The target is bS16, a protein of the small subunit of the bacterial ribosome. The site of interest spans several of its strands and the loops and helices beside them, and the binder is a nanobody of 121 residues. All structures and effects described here come from a prediction model rather than from measurement, so real binding may differ.

Target sequence: MPTRIRLRRTGRKGQGYFRIVVADQEMARDGRVVATLGHYDPRAKPAVIDVDADKARAWLSQGARPTDTVRSLLRQAGVLKGGAGGPAAPAASPAPPPE

Starting binder sequence: QWQLVESGGGLVQAGGSLRLSCTASGRSISNYLMGWYRQTAGNEREWVAFIFSTGGANYADSVKGRFTISRDNAKNTVYLQMNSLKPEDTAVYYCARLGWSEDTDRPEYYWGQGTPVTVSS

Structure prediction before any mutation:
Amino acid sequence: MPTRIRLRRTGRKGQGYFRIVVADQEMARDGRVVATLGHYDPRAKPAVIDVDADKARAWLSQGARPTDTVRSLLRQAGVLKGGAGGPAAPAASPAPPPE
Amino acid sequence: QWQLVESGGGLVQAGGSLRLSCTASGRSISNYLMGWYRQTAGNEREWVAFIFSTGGANYADSVKGRFTISRDNAKNTVYLQMNSLKPEDTAVYYCARLGWSEDTDRPEYYWGQGTPVTVSS
């Protein structure tokens, strides 16, 4: 089932609120919303990410694919596994300054 | 009708600890992002910590390593464990439910009444 999880802006002129939705991938721009998983308020300080984690995980397990932006939001909200506290790869030392 | 009630504030010496509680009545917090904020006189309310419905947490830089937010959904309660307290942590601490109204399609943020914390030097 080719579905995407993406942001959908709510409101109109000057509004910066978003729903996090599941949409039919075949209709990417005009995609029919199949489900609403939560919302994102980037105008809050700090930004508010509110996701129904159980519902989001159910759609992910069925193969729904988040956009890059949604993937980042889902990681911040603890829905996606990004590893405990971010990448656990050994901290590659930054290249030492020349000298 | 539901509301958020903070407790656990008080006077404590620098270096001490306090545990704040925020209990919701009437409505479950289980699927909501919850947060702690604080406010000093004459200043805007400052974000302290979020706890997501999944249990993950984010903290303001000024409190990282000293404060821990947690939740107990069975008790409908969010906690803020505050360790190594400093005088600059003196504020009124507010609990918040950071939700959304499907009826208005807009954020619906709900605040407690606050619990005062004073950290003496």

Numbering runs sequentially along each chain and follows no antibody scheme. At the start, the binder's third variable loop, CDR3, places Trp100, Asp105, Pro107 and Tyr109 on a target patch made of Thr10, Tyr17, Arg19, His39 and Asp41. Binder Trp47 in the framework and Phe50 in CDR2 rest against target Pro46, while Leu33 in CDR1 meets target Asp50. Each candidate is built on, and compared with, the best design so far, called the template.

## Candidate 1: positions 53 and 56

With serine 53 changed to alanine and glycine 56 to serine, predicted binding is stronger than for the starting design. Neither CDR2 position had a steady target contact before. Binder Ala53 still has none, while Ser56 brushes target Gln76, Ala77 and Gly78. The binder also shifts, and its Trp100 gains a hydrogen bond to target His39. Neither substitution can be credited separately, and both enter the template.

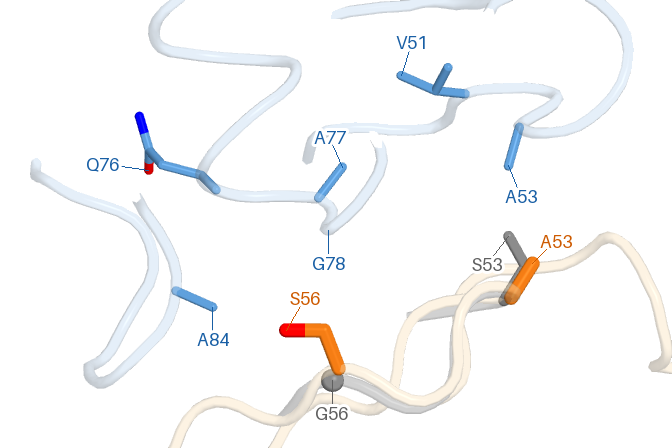
Serine 53 to alanine and glycine 56 to serine, with old side chains in gray, new ones in orange and target residues, including Gln76, Ala77 and Gly78, in blue. In every panel, a dashed line is a polar contact in that particular model; the text follows the consensus of the predictions, so the two can differ.

## Candidate 2: positions 58 and 59

With asparagine 58 to serine and tyrosine 59 to leucine, the binder is predicted to hold the target more avidly. In CDR2, Asn58 grazed target Gln76, Gly85, Gly86 and Ala88, whereas Ser58 grazes only Pro87. Position 59 makes no lasting contact in either form. These contacts do not explain the gain, but both substitutions are carried forward.

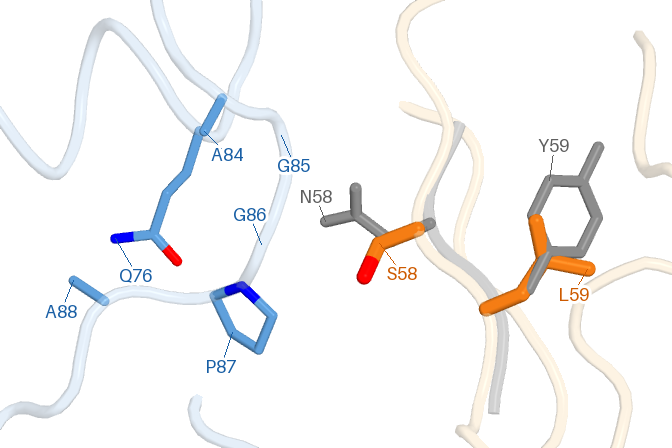
Asparagine 58 to serine and tyrosine 59 to leucine, shown with target Gln76 and Ala84 through Ala88.

## Candidate 3: position 52

Phenylalanine 52 to tyrosine seems to enhance the modelled affinity. Either ring at this CDR2 position lies against target Gln76 and Ala77, so the aromatic packing is preserved. The added hydroxyl has no evident hydrogen-bond partner on the target, although elsewhere binder Asp105 gains a hydrogen bond to target Thr10. The benefit may therefore be indirect. Tyr52 joins the template.

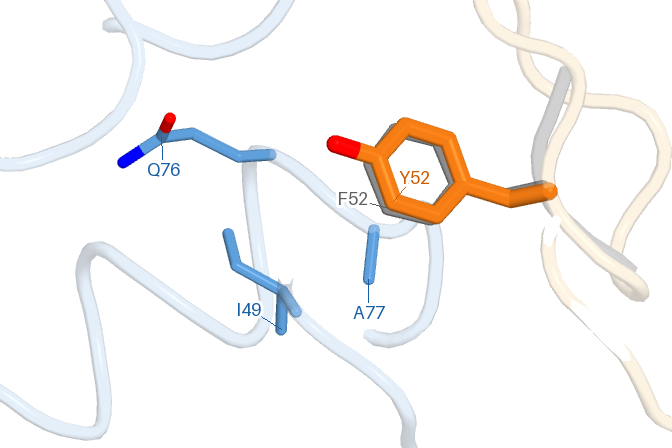
Phenylalanine 52 to tyrosine, shown with target Ile49, Gln76 and Ala77.

## Candidate 4: positions 33 and 52

If leucine 33 to isoleucine and tyrosine 52 to phenylalanine are introduced, binding is expected to weaken greatly. In the template, Leu33 only skims target Val48 and Ile49. Here the binder moves, setting Ile33 against target Asp50 and Pro90 and taking ring 52 from target Gln76 and Ala77 to Pro90, Ala91 and Ala92. Binder Thr54 loses its hold on target Ala77 and Gly78.

Phe52 sat in the usual place in candidate 2, so the movement points to isoleucine, whose branch close to the backbone may fit poorly. Neither substitution is kept.

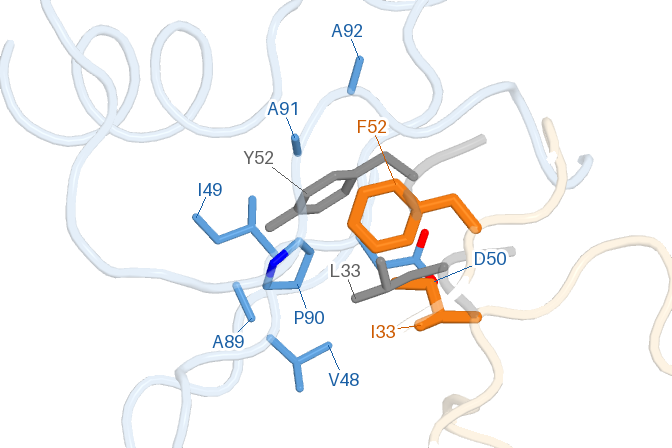
Leucine 33 to isoleucine and tyrosine 52 to phenylalanine, with target Val48 through Asp50 and Ala89 through Ala92.

## Candidate 5: positions 99 and 106

With glycine 99 to asparagine and arginine 106 to asparagine in place, computed binding is far weaker than for the template. Both CDR3 residues had only light contacts, Gly99 with target Asp50 and Arg106 with target Gln15 and Tyr17. The candidate cannot be placed reliably on the target, so its contacts offer no explanation and neither substitution can be singled out. The template stands.

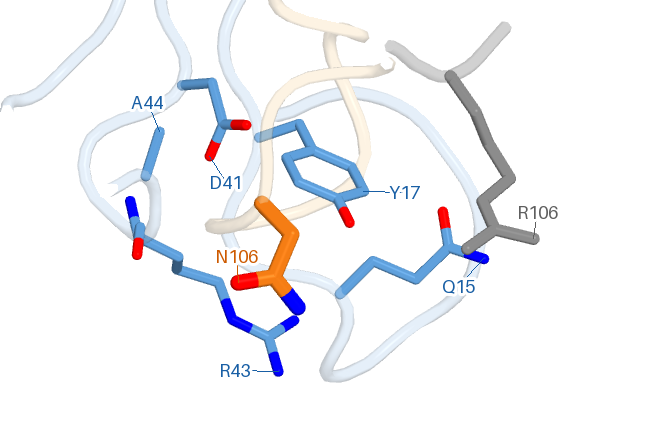
Arginine 106 to asparagine, laid onto the template's pose beside target Gln15, Tyr17 and Asp41.

## Candidate 6: position 54

With threonine 54 to isoleucine, the binder is predicted to bind much less avidly. Thr54, in CDR2, forms a hydrogen bond to the backbone of target Ala77 and rests on Gly78. Isoleucine is similarly branched but has no hydroxyl, and it presses against target Ala53 and Gly78 without that bond. Binder Ser56 picks up a bond to the same backbone, apparently a poor replacement, and Tyr52 loses contact with target Gln76. The template keeps threonine.

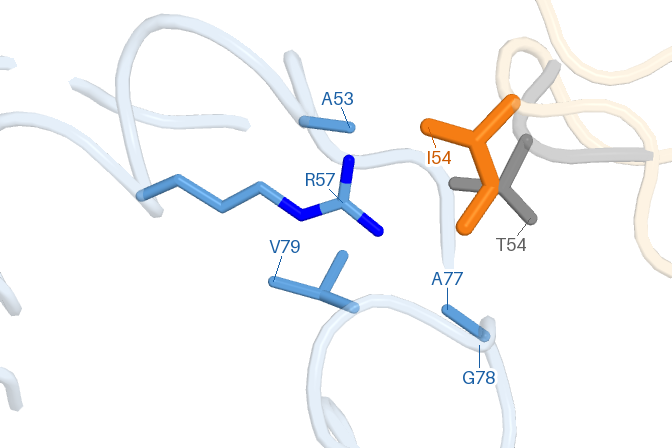
Threonine 54 to isoleucine, shown with target Ala53, Ala77 and Gly78.

## Candidate 7: position 54

Threonine 54 to leucine seems to diminish predicted affinity. Leu54 reaches target Ala53 and Arg57, giving up the bond to Ala77 and the packing against Gly78, and binder Tyr52 again parts from target Gln76. The penalty is milder than with isoleucine, but new nonpolar contact does not appear to repay the lost hydrogen bond. Leucine is set aside.

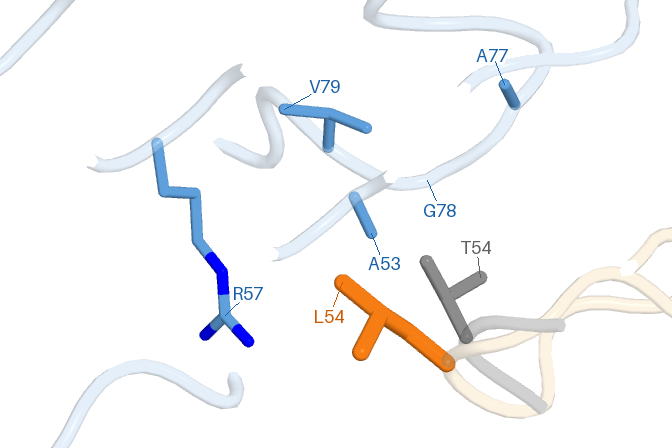
Threonine 54 to leucine, shown with target Ala53, Arg57 and Ala77.

## Candidate 8: position 52

If tyrosine 52 to valine is introduced, binding is expected to weaken sharply. Valine is probably too short to reach target Gln76 and Ala77 as the ring did, and it finds no stable partner. The binder shifts, and its Thr54 lets go of target Ala77 and Gly78, which suggests that the ring helps position its neighbour. Tyr52 stays.

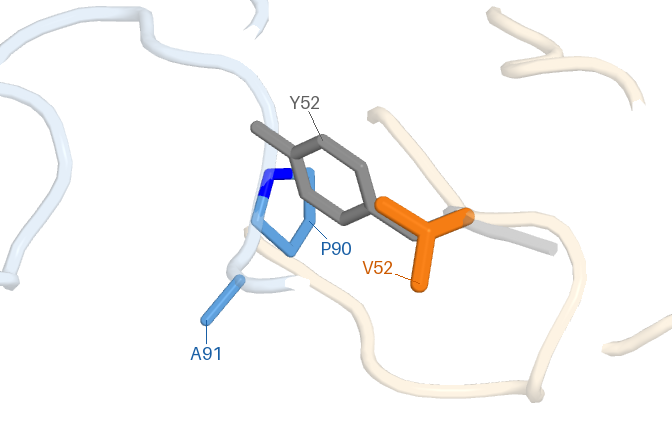
Tyrosine 52 to valine, with the old binder laid onto the new pose near target Pro90 and Ala91.

## Candidate 9: position 52

With tyrosine 52 to isoleucine in place, predicted binding is far weaker than for the template. In a shifted pose, Ile52 meets target Pro87 instead of Gln76 and Ala77, and binder Thr54 again loses both contacts. A new salt bridge from binder Glu102 to target Arg19 does not make up the difference. Position 52 seems to need a flat ring, since hydrophobic character alone falls short. The template is unchanged.

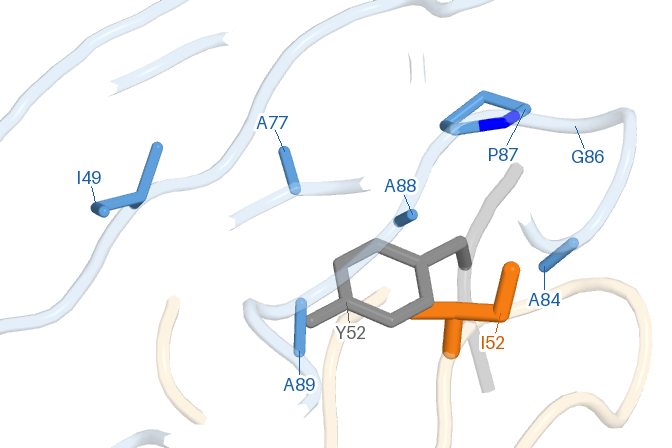
Tyrosine 52 to isoleucine, shown with target Ile49, Ala77 and Pro87.

## Candidate 10: position 50

With phenylalanine 50 to tyrosine, the modelled binder may well bind less avidly. This CDR2 ring remains against target Pro46 and even adds a hydrogen bond to its backbone, so the contacts alone do not explain the decline. One possibility is that stripping water from the hydroxyl costs more than the bond returns. Phe50 is retained.

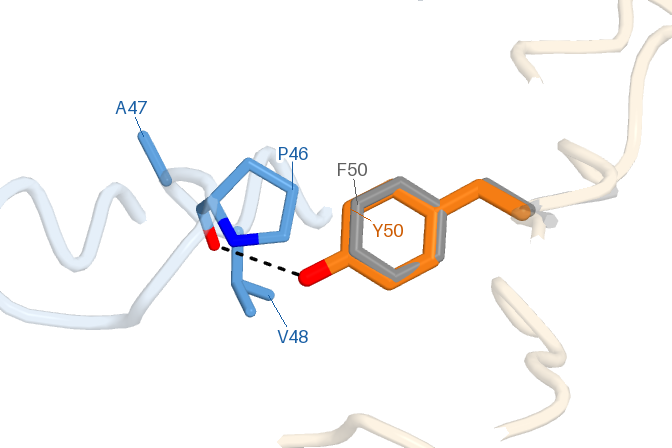
Phenylalanine 50 to tyrosine, shown with target Pro46, Ala47 and Val48.

## Candidate 11: positions 52 and 100

Tyrosine 52 to valine together with tryptophan 100 to serine seems to diminish computed affinity severely. In the template, Tyr52 covers target Gln76 and Ala77, while Trp100 lies across target Thr10, Tyr17 and His39 and hydrogen-bonds to the histidine. Without these two rings, no dependable pose emerges. Val52 was already very costly alone, so the share due to Ser100 is unknown. Both are dropped.

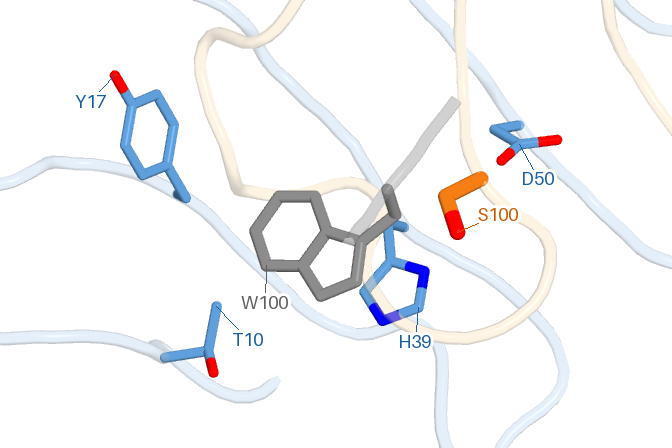
Tryptophan 100 to serine, laid onto the template's pose beside target Thr10, Tyr17 and His39.

## Candidate 12: positions 52 and 106

If tyrosine 52 to phenylalanine and arginine 106 to lysine are introduced, binding is predicted to weaken. Phe52 keeps the contacts with target Gln76 and Ala77. Lys106 preserves the positive charge and settles against target Tyr17, which arginine only brushed, while binder Trp100 loses target Thr10. Reversing candidate 3 could account for the decline by itself, leaving the lysine's effect uncertain. Neither substitution is adopted.

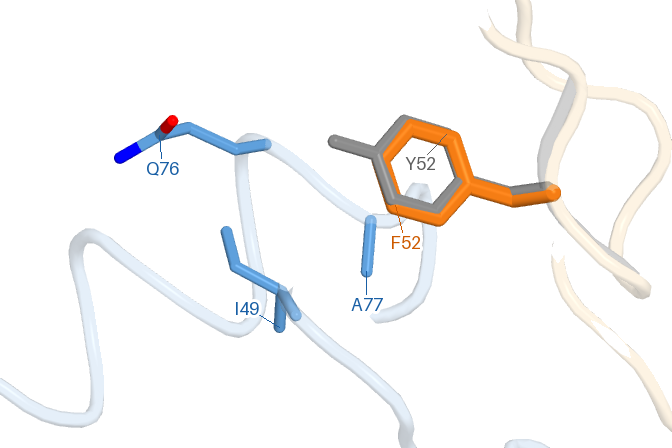
Tyrosine 52 to phenylalanine, shown with target Ile49, Gln76 and Ala77.

## Candidate 13: position 54

With threonine 54 to phenylalanine in place, modelled binding is much weaker than for the template. The ring spreads over target Ala53, Arg57, Gly78 and Val79 but cannot supply the hydrogen bond to Ala77. Binder Tyr52 also loses target Gln76, and Asp105 loses its bond to target Thr10. Broad contact appears to be worth less here than a well-placed hydroxyl, and the template stays as it is.

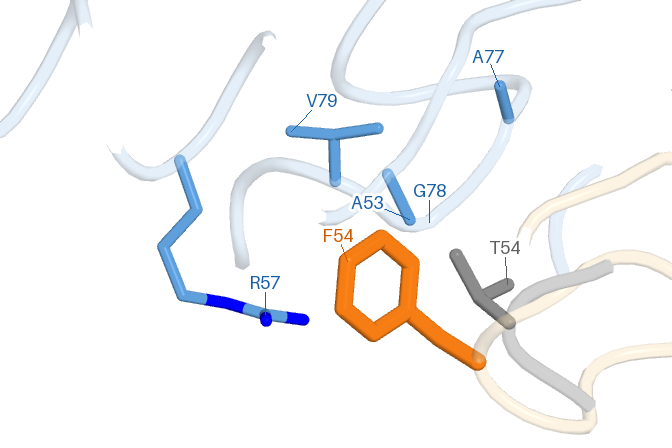
Threonine 54 to phenylalanine, shown with target Ala53, Arg57, Gly78 and Val79.

## Candidate 14: position 106

With arginine 106 to proline, the binder is expected to bind far less avidly. Pro106 sits against target Tyr17 more closely than arginine did, but its neighbours are disturbed. Binder Pro107 leaves target Asp41, and Trp100 leaves target Thr10 while gaining a backbone hydrogen bond to target Asp50. Proline restricts the backbone and may force CDR3 into a less suitable shape. It is not kept.

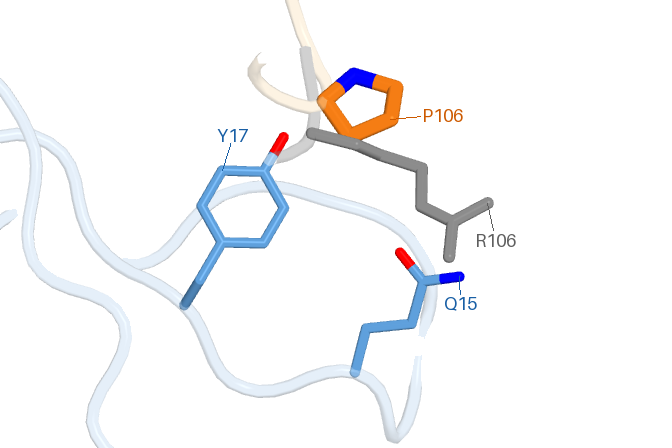
Arginine 106 to proline, shown with target Gln15 and Tyr17.

## Candidate 15: position 106

Arginine 106 to glycine seems to leave predicted affinity intact. The glancing contact with target Gln15 disappears, and that with Tyr17 remains faint. Since the whole side chain can go at little cost, proline's penalty probably comes from its geometry rather than from the missing charge. With no clear gain, the template keeps Arg106.

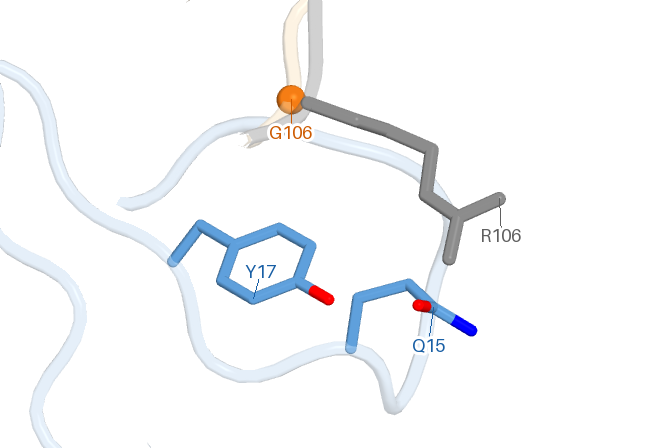
Arginine 106 to glycine, shown with target Gln15 and Tyr17.

## Candidate 16: positions 33 and 107

If leucine 33 to tryptophan and proline 107 to tyrosine are introduced, binding is predicted to weaken greatly. Binder Leu33 lightly touched target Val48 and Ile49, and Pro107 fitted against target Tyr17 and Asp41. The larger rings may crowd the interface, but with no trustworthy pose that is conjecture, and either substitution could be responsible. Both are discarded.

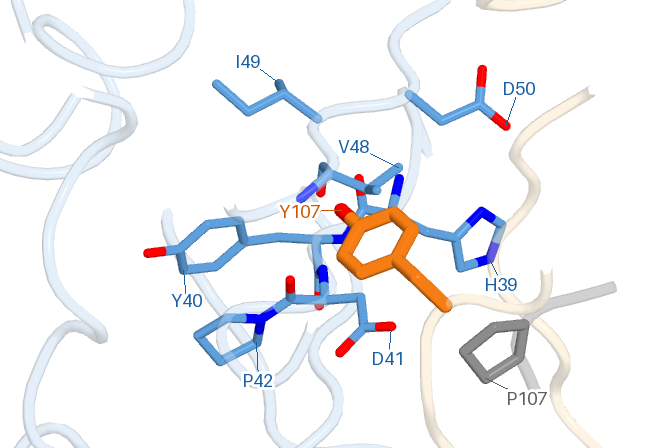
Proline 107 to tyrosine, laid onto the template's pose, with target His39 through Pro42 and Val48 through Asp50.

## Candidate 17: position 54

With threonine 54 to serine in place, predicted binding is stronger than for the template. Serine sheds a methyl group but keeps the hydroxyl, the bond to the backbone of target Ala77 and the contact with Gly78. The smaller residue may let CDR1 settle closer: binder Asn31 now meets target Asp52, and Leu33 gains packing and a backbone hydrogen bond with target Asp50.

In exchange, hydrogen bonds from binder Trp100 to target His39 and from the Asp105 side chain to target Thr10 are lost. Binder Tyr52 also leaves target Gln76, so that loss alone is unlikely to explain the poorer results at position 54. Ser54 is carried forward.

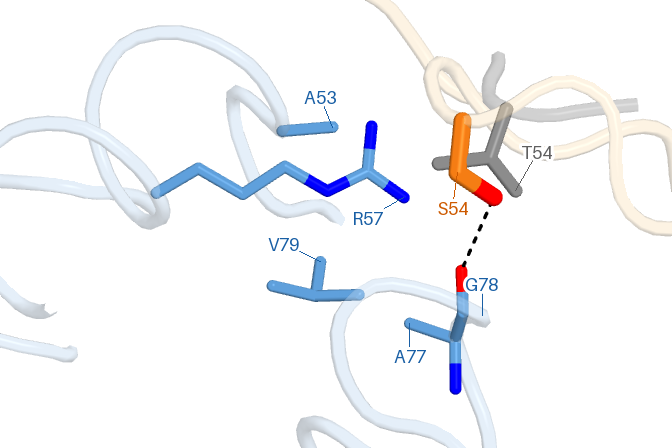
Threonine 54 to serine, shown with target Ala53, Ala77 and Gly78.

## What the target asks of a binder

Candidate 17 is the best design overall, with a confidently modelled interface and far better predicted binding than the start. It carries the substituted residues Tyr52, Ala53, Ser54, Ser56, Ser58 and Leu59, all in CDR2.

Final binder sequence: QWQLVESGGGLVQAGGSLRLSCTASGRSISNYLMGWYRQTAGNEREWVAFIYASGSASLADSVKGRFTISRDNAKNTVYLQMNSLKPEDTAVYYCARLGWSEDTDRPEYYWGQGTPVTVSS

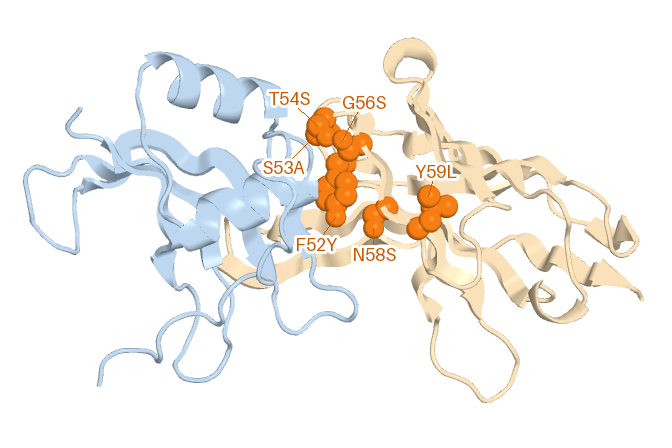
The whole final complex, with the target in pale blue, the binder in pale orange and side chains that differ from the start as orange spheres.

CDR3 carries much of the modelled interface. Its Trp100 lies across target Thr10, Tyr17, Arg19 and His39, Arg97 forms a salt bridge with target Asp50, and Leu98 meets target His39 and Val48. Binder Asp105, Arg106, Pro107 and Tyr109 add contacts along target Thr10, Gln15, Tyr17 and Asp41. Outside this loop, binder Asn31 and Leu33 engage target Asp52 and Asp50, while Trp47 and Phe50 cover target Pro46. Most of these positions are never varied alone, so their importance is inferred from the structure.

The predictions favor an aromatic ring at binder position 52, preferably tyrosine, and a small hydroxyl-bearing residue at 54, preferably serine, to bond with the backbone of target Ala77. They prefer phenylalanine to tyrosine at 50 and, less directly, leucine at 33, while 106 accepts arginine or glycine. They argue against valine or isoleucine at 52, larger nonpolar side chains at 54 and proline at 106, even where these create new contacts.